Side-chain changes in a minibinder against Paragonimus dynein light chain

The target was a dynein light chain from Paragonimus, or possibly one domain of it: MVTVDIRHTEMEDEMKTAAVDAATHASENFTTEKEMAAYIKSQFDKKFKPVWHCVAGRDFGSYVTHHGGHIIYFYIDDRAFLLFKTG

The starting design was a minibinder of 91 residues: SPPLEKSLRTKDGYLAVATLKDGRKAVVLRIYNKKGKLVFDKEQKDDSVTRAIFKISDRGKRIAFILLIRGIKDPDDIYLRITLVRKKDLQ

Predicted complex (target, then binder):
């Protein structure tokens, strides 16, 4: 059982679901936040048009320029994920 | 006036139920198998207030409980909380 808090997104339901699924898989299968972020970015570059970027961690602020409609900021339990597209 | 309880019967026979209690300060999430046995039971009490049970969804391998939450730091901060339960973890 995991809890996901979606704090901000411009994504439609399909892409939103894909982000949560990729991050849930990453949280279950990797131990470092760098590995989780790399996996999520890689999955999104493969499934959707590149270029995607992912940040995973705790207690970070962010302000990024992104491709319209292609950003999500969410928590899985106590860990934050920011996923967005440029280009 | 959102309902205090919602349920979903999945196509493979689970019954998922979400119930708001204690003036929306607690939510209870339950899943029953097709034989009626309780196979998942989670009470969530925290500093946030559940505004509504938005949706219960069958995602094939997982059951999703989707809640509308009011944030603690900013009461105007309204967000979705999704609790995901894997069916393979159920008895």

The site comprised the target's N-terminus and first strand, M1 to R7, and a helical face spanning D13 to E28. Structures and outcomes alike were computed, not measured, so every statement about binding is a prediction.

The binder's seventh strand initially paired with the target's first, with backbone hydrogen bonds joining binder L80, I82 and L84 to target I6, V4 and V2, respectively. Binder D77 and R81 formed salt bridges with target R7 and D5, while binder F40, K42 and T83 rested against target M1. Each design was made from, and compared with, the running best, and all changes were to the binder.

(1) I82T was predicted to impair binding severely. Binder I82 had lain against target I6 while bonding to the backbone of V4, but the variant could not be placed reliably on the target. Threonine is branched like isoleucine, yet smaller and polar, so the position probably needed a greasier side chain.

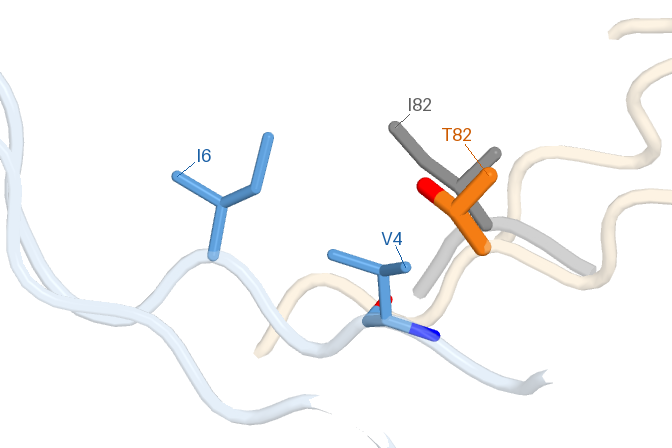
I82T laid onto the earlier design's pose near target V4 and I6, with the old side chain gray, the new one orange and target residues blue. The close-ups each come from a single predicted structure, whose polar contacts are dashed; some don't hold up in repeat predictions, and the text doesn't count them.

(2) Y79F left predicted binding about the same, and the starting design remained the running best. Phenylalanine lay against target D5 and R7 just as tyrosine had, suggesting that the hydroxyl added little.

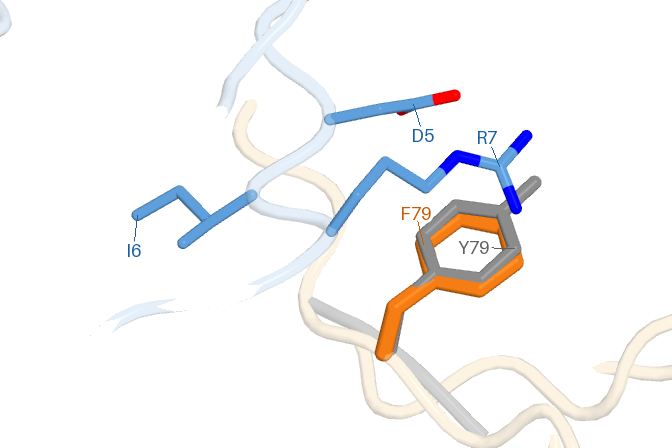
Y79F with target D5, I6 and R7.

(3) With K42D and Q44D together, the design ranked lower. In the binder's fourth strand, K42 had rested on target M1 and Q44 had grazed T3; the variant had no dependable pose. Short, charged aspartates may have been poor partners for a methionine, but the changes were not tested separately.

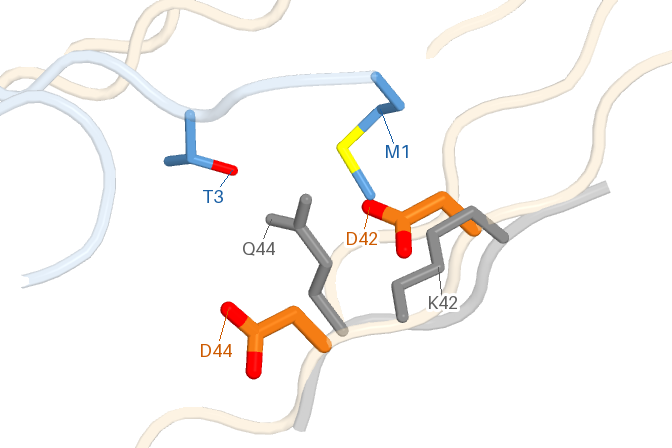
K42D and Q44D laid onto the earlier design's pose, near target M1 and T3.

(4) K42M with L84S was expected to reduce affinity greatly. Binder K42 had touched target M1 and L84 had covered V2, and the new complex was too uncertain to read. Methionine keeps a long chain whereas serine gives up most of leucine's nonpolar surface, making L84S the likelier, though unproven, cause.

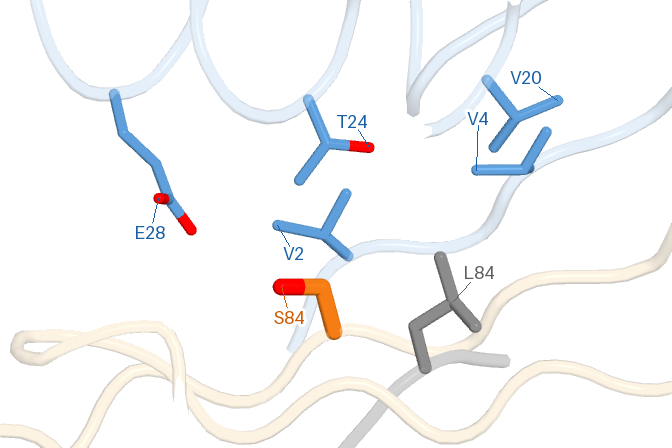
L84S with target V2, V4, V20, T24 and E28.

(5) The design carrying L84K and R86K was predicted to bind far worse. Binder L84 had sat against target V2, whereas R86 had only brushed E28. No trustworthy pose emerged. R86K preserved its charge, so the more plausible problem was the new charge placed beside a valine by L84K.

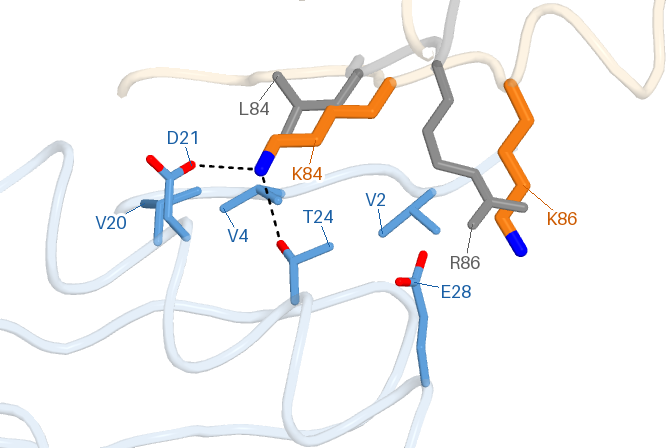
L84K and R86K with target V2, V4, V20, D21, T24 and E28.

(6) Y79T combined with L84I ranked far lower. The binder lost the ring that had lain over target D5 and R7, and the side chain against V2 changed shape while staying hydrophobic. Without a reliable pose, this design alone could not show which mattered.

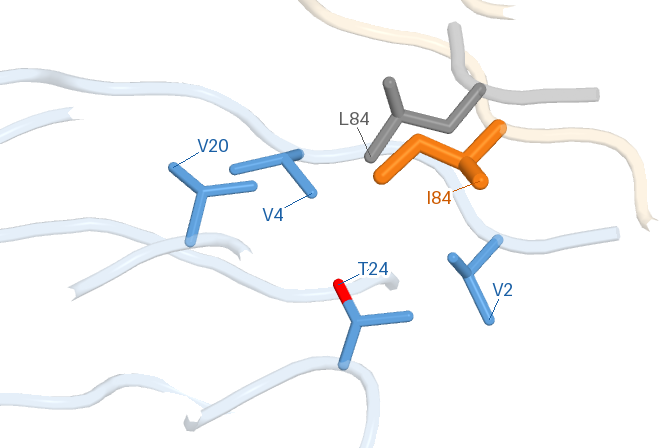
L84I with target V2, V4, V20 and T24.

(7) F54K was predicted to improve binding greatly and became the running best. Neither residue, in the binder's fifth strand, made steady contact with the target, so the contacts did not explain the gain. An effect on the binder's own fold, or a distant attraction to the target's acidic residues, was conceivable.

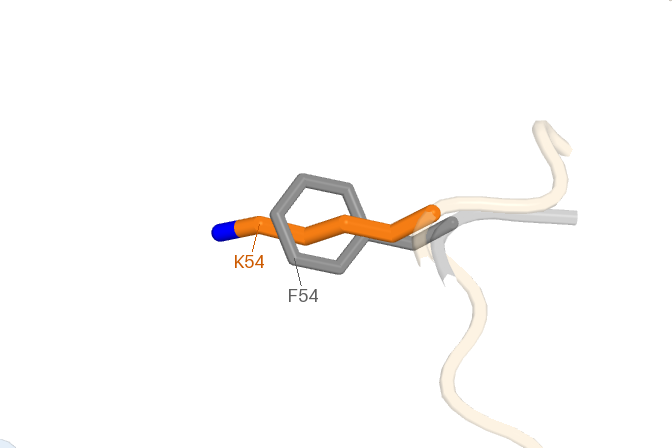
F54K, with no target residue close enough to be drawn.

(8) On this new background, I82T was again predicted to bind far worse. This time a pose was available, and threonine kept isoleucine's backbone hydrogen bond to target V4. Strand pairing was thus apparently insufficient without a larger nonpolar side chain at this position.

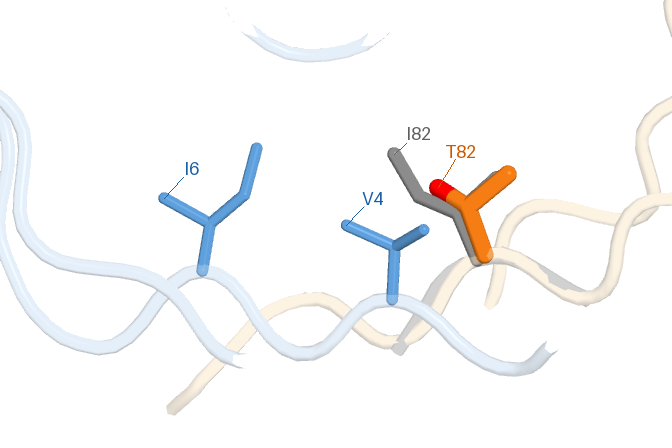
I82T with target V4 and I6.

(9) Q44L with T83I made no appreciable difference to the ranking and was not retained. Binder I83 reached target T3 as well as M1, which threonine had already touched, and position 44 exchanged a glancing contact with T3 for one with M1. Binder L84, however, lost its packing against V2, perhaps offsetting any gain.

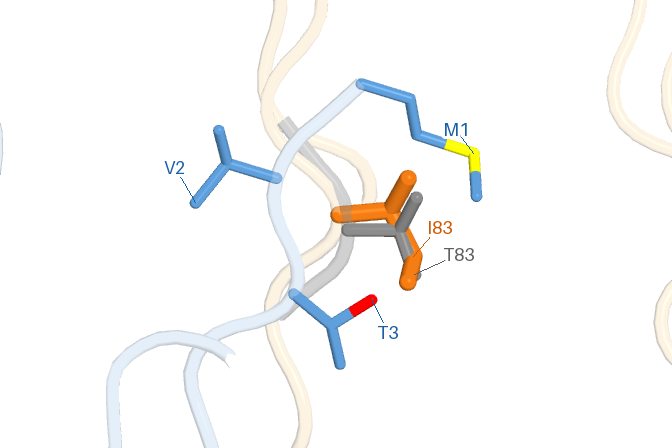
T83I with target M1, V2 and T3.

(10) Together, L80H and R81S were expected to reduce affinity sharply. Binder H80 kept the backbone bond to target I6. Arginine had lain against target T3 and formed a salt bridge with D5, whereas serine offered only a hydrogen bond to D5. A new hydrogen bond from binder T83 to T3 did not compensate. Losing the charge pair was a plausible cause, although histidine may have contributed.

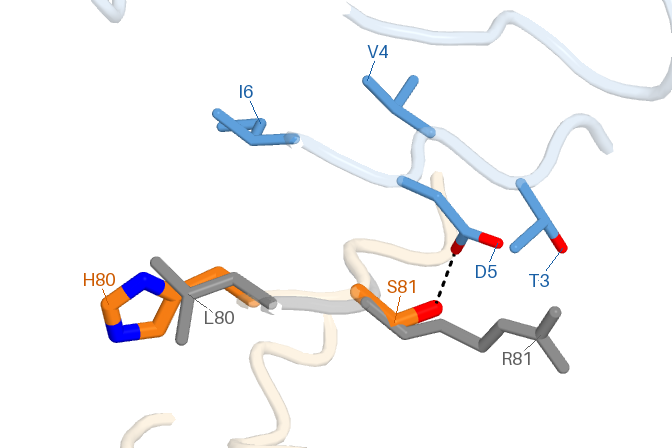
R81S and L80H with target T3, V4, D5 and I6.

(11) A far lower ranking followed K42E with R59K. Binder K42 had rested on target M1, while R59, in a loop, had no steady partner; the variant's placement was uncertain. R59K conserved its charge, so suspicion fell on K42E. As in design 3, an acid at position 42 accompanied a decline, possibly because this part of the target is already acidic.

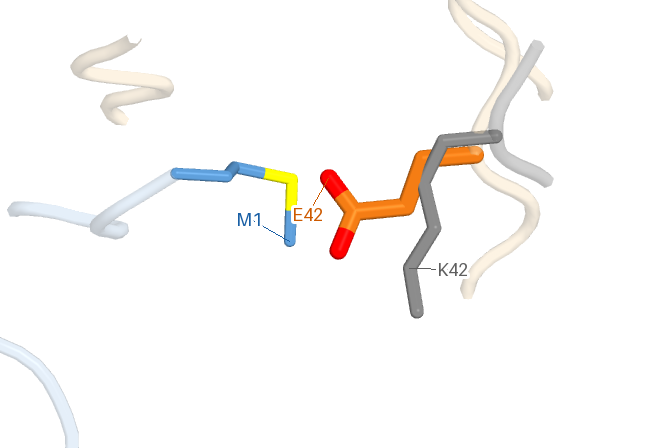
K42E laid onto the earlier design's pose, near target M1.

(12) R81K with L84Q was predicted to impair binding severely. Binder K81 preserved the contact with target T3 and the salt bridge to D5. Q84 kept the backbone bond to V2 but traded leucine's packing there for a hydrogen bond to T24. Elsewhere, binder R59 paired with target D21 and L80 settled against I6. These additions did not rescue the design, which again pointed to a need for nonpolar contact at position 84.

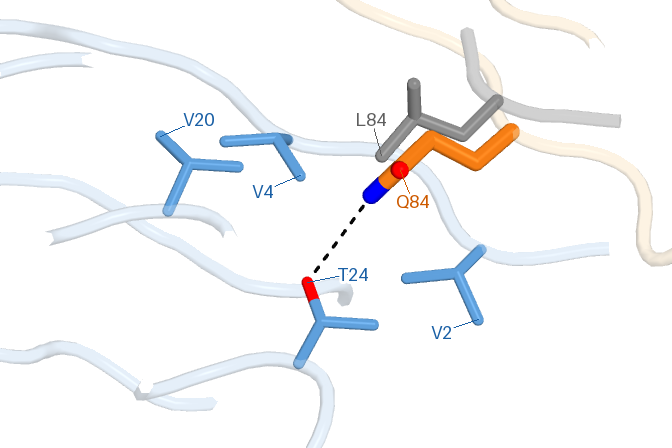
L84Q with target V2, V4, V20 and T24.

(13) I66V with T83I was predicted to bind better, and both changes entered the running best. Binder I83 extended threonine's contact with target M1 to T3, plausibly through its larger nonpolar surface, while position 66 had no steady target contact before or after. Since T83I had brought no gain alongside Q44L, it could not take sole credit.

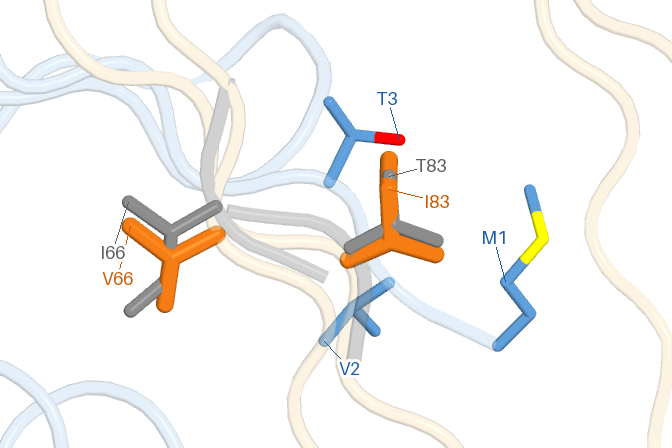
T83I and I66V with target M1, V2 and T3.

(14) For R59T, expected affinity was essentially unchanged, and arginine was kept. This binder loop residue had only skimmed target T17, and threonine made no lasting contact, so there was apparently little to lose.

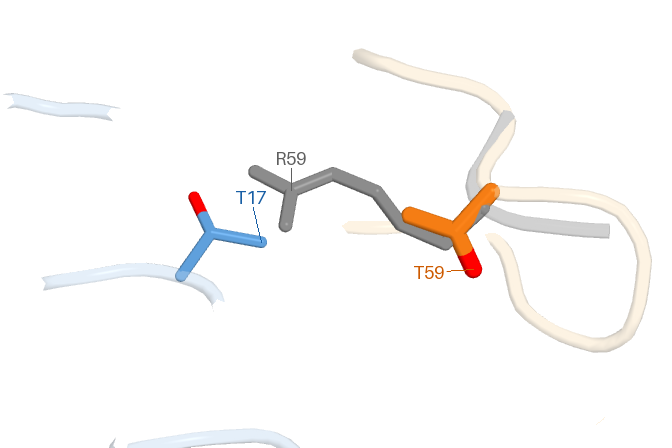
R59T with target T17.

(15) L80E and I82L were together expected to enhance affinity, giving a new running best. Both binder positions kept their backbone bonds. E80 added a salt bridge to target K16, and L82 lay against I6, which isoleucine had not done in the preceding best. Binder R62 also met target T24, and L84 reached V4. Binder K54 came close to the like-charged K16, a repulsion that the glutamate may have eased.

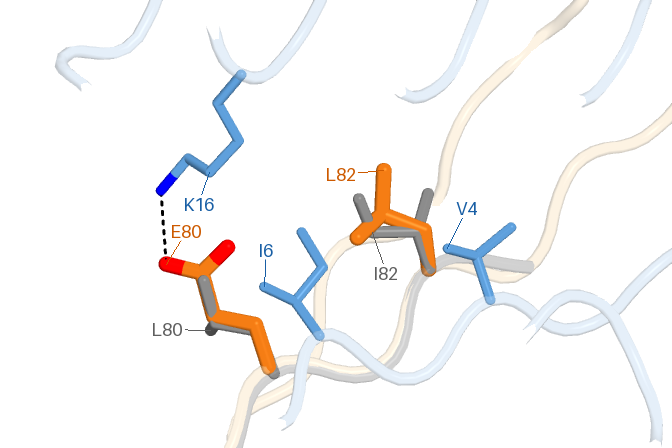
I82L and L80E with target V4, I6 and K16.

(16) K55R with L84I ranked about level with the running best and was set aside. Binder position 55 lost a marginal contact with target D13. I84 kept the backbone bond to V2 but lost leucine's packing on V2 and V4, while binder L82 moved against V4, perhaps compensating. This tolerance suggested that Y79T had been the greater liability in design 6, although the backgrounds differed.

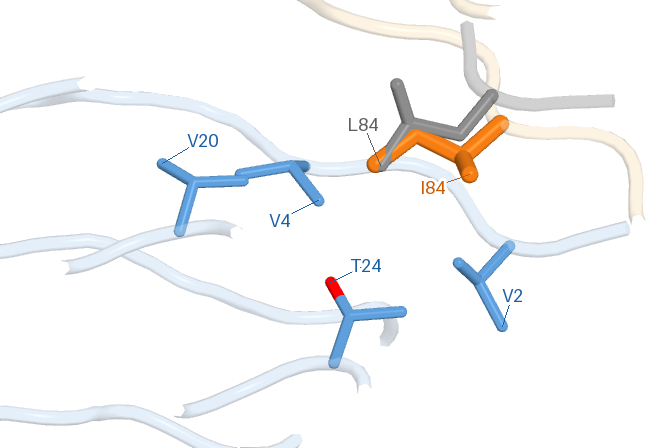
L84I with target V2, V4, V20 and T24.

(17) R81F was predicted to bind worse. The ring lay against target T3 and D5 but could not replace arginine's salt bridge to D5. The bridge from binder D77 to target R7 also disappeared, as did the packing of I83 on T3 and L84 on V2. Binder K54 gained a bridge to target D13, while E80 touched I6 but approached the like-charged D13. This isolated change supported a role for positive charge opposite D5.

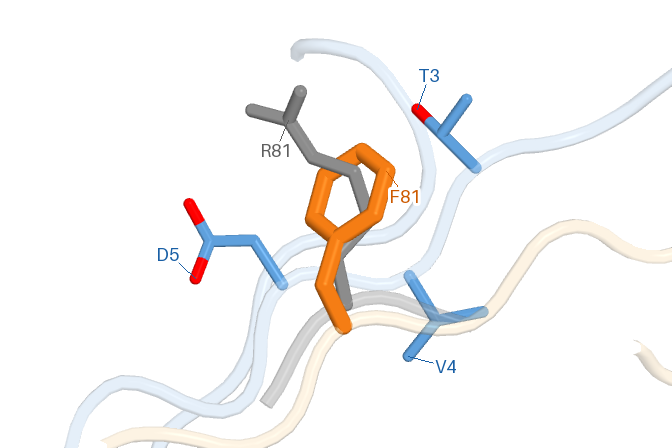
R81F with target T3, V4 and D5.

(18) Reversing an earlier change with L82I left predicted binding much as it was, so leucine stayed. Binder I82 retained the backbone bond to target V4 but lost contact with I6. The two isomers thus seemed interchangeable, implying that L80E had supplied most of the gain in design 15.

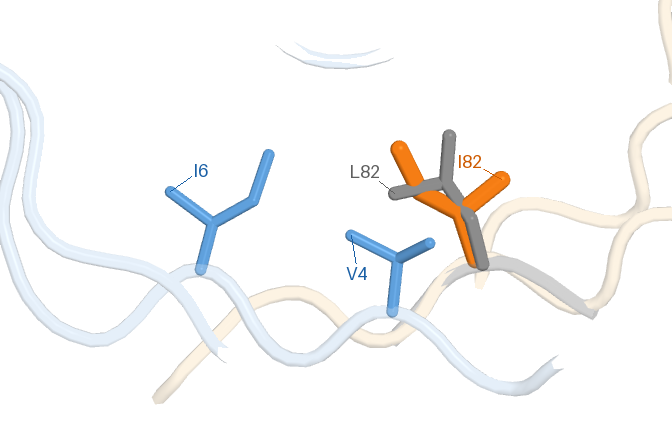
L82I with target V4 and I6.

The overall best was design 15, which carried F54K, I66V, L80E, I82L and T83I. It had a confidently modelled interface and was predicted to bind far better than the start.

Its sequence was: SPPLEKSLRTKDGYLAVATLKDGRKAVVLRIYNKKGKLVFDKEQKDDSVTRAIKKISDRGKRIAFVLLIRGIKDPDDIYERLILVRKKDLQ

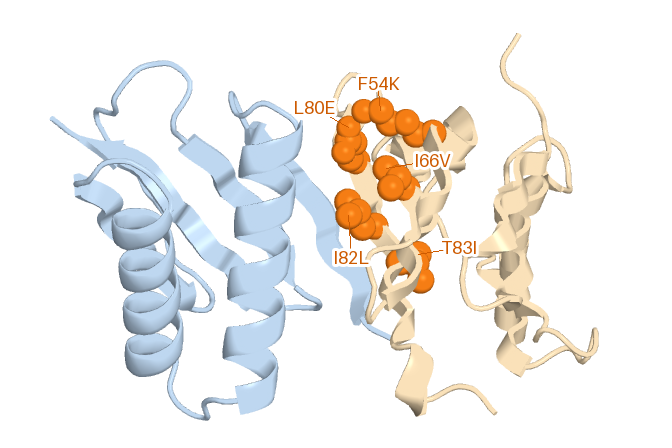
The whole final complex, with the target pale blue, the binder pale orange and side chains that differ from the start shown as orange spheres.

Overall, the predictions favored a binder strand paired through positions 80, 82 and 84 with target I6, V4 and V2, carrying leucine or isoleucine at 82 and 84. Around this core they favored complementary charges: glutamate at binder 80 for target K16, and a basic residue at 81 for D5. An aromatic ring at binder 79 suited target D5 and R7, and isoleucine at 83 fitted against M1 and T3. Lysine was strongly preferred to phenylalanine at binder 54, for reasons the contacts left open. The final model also paired binder D77 with target R7, R59 with D21, and R62 and R86 with E28, though none of these bridges was shown to be necessary.

The predictions argued most directly against threonine at binder 82 and against removing the positive charge at 81. On the weaker evidence of combined changes, they also disfavored polar or charged residues at 84, acids at 42 and loss of the ring at 79.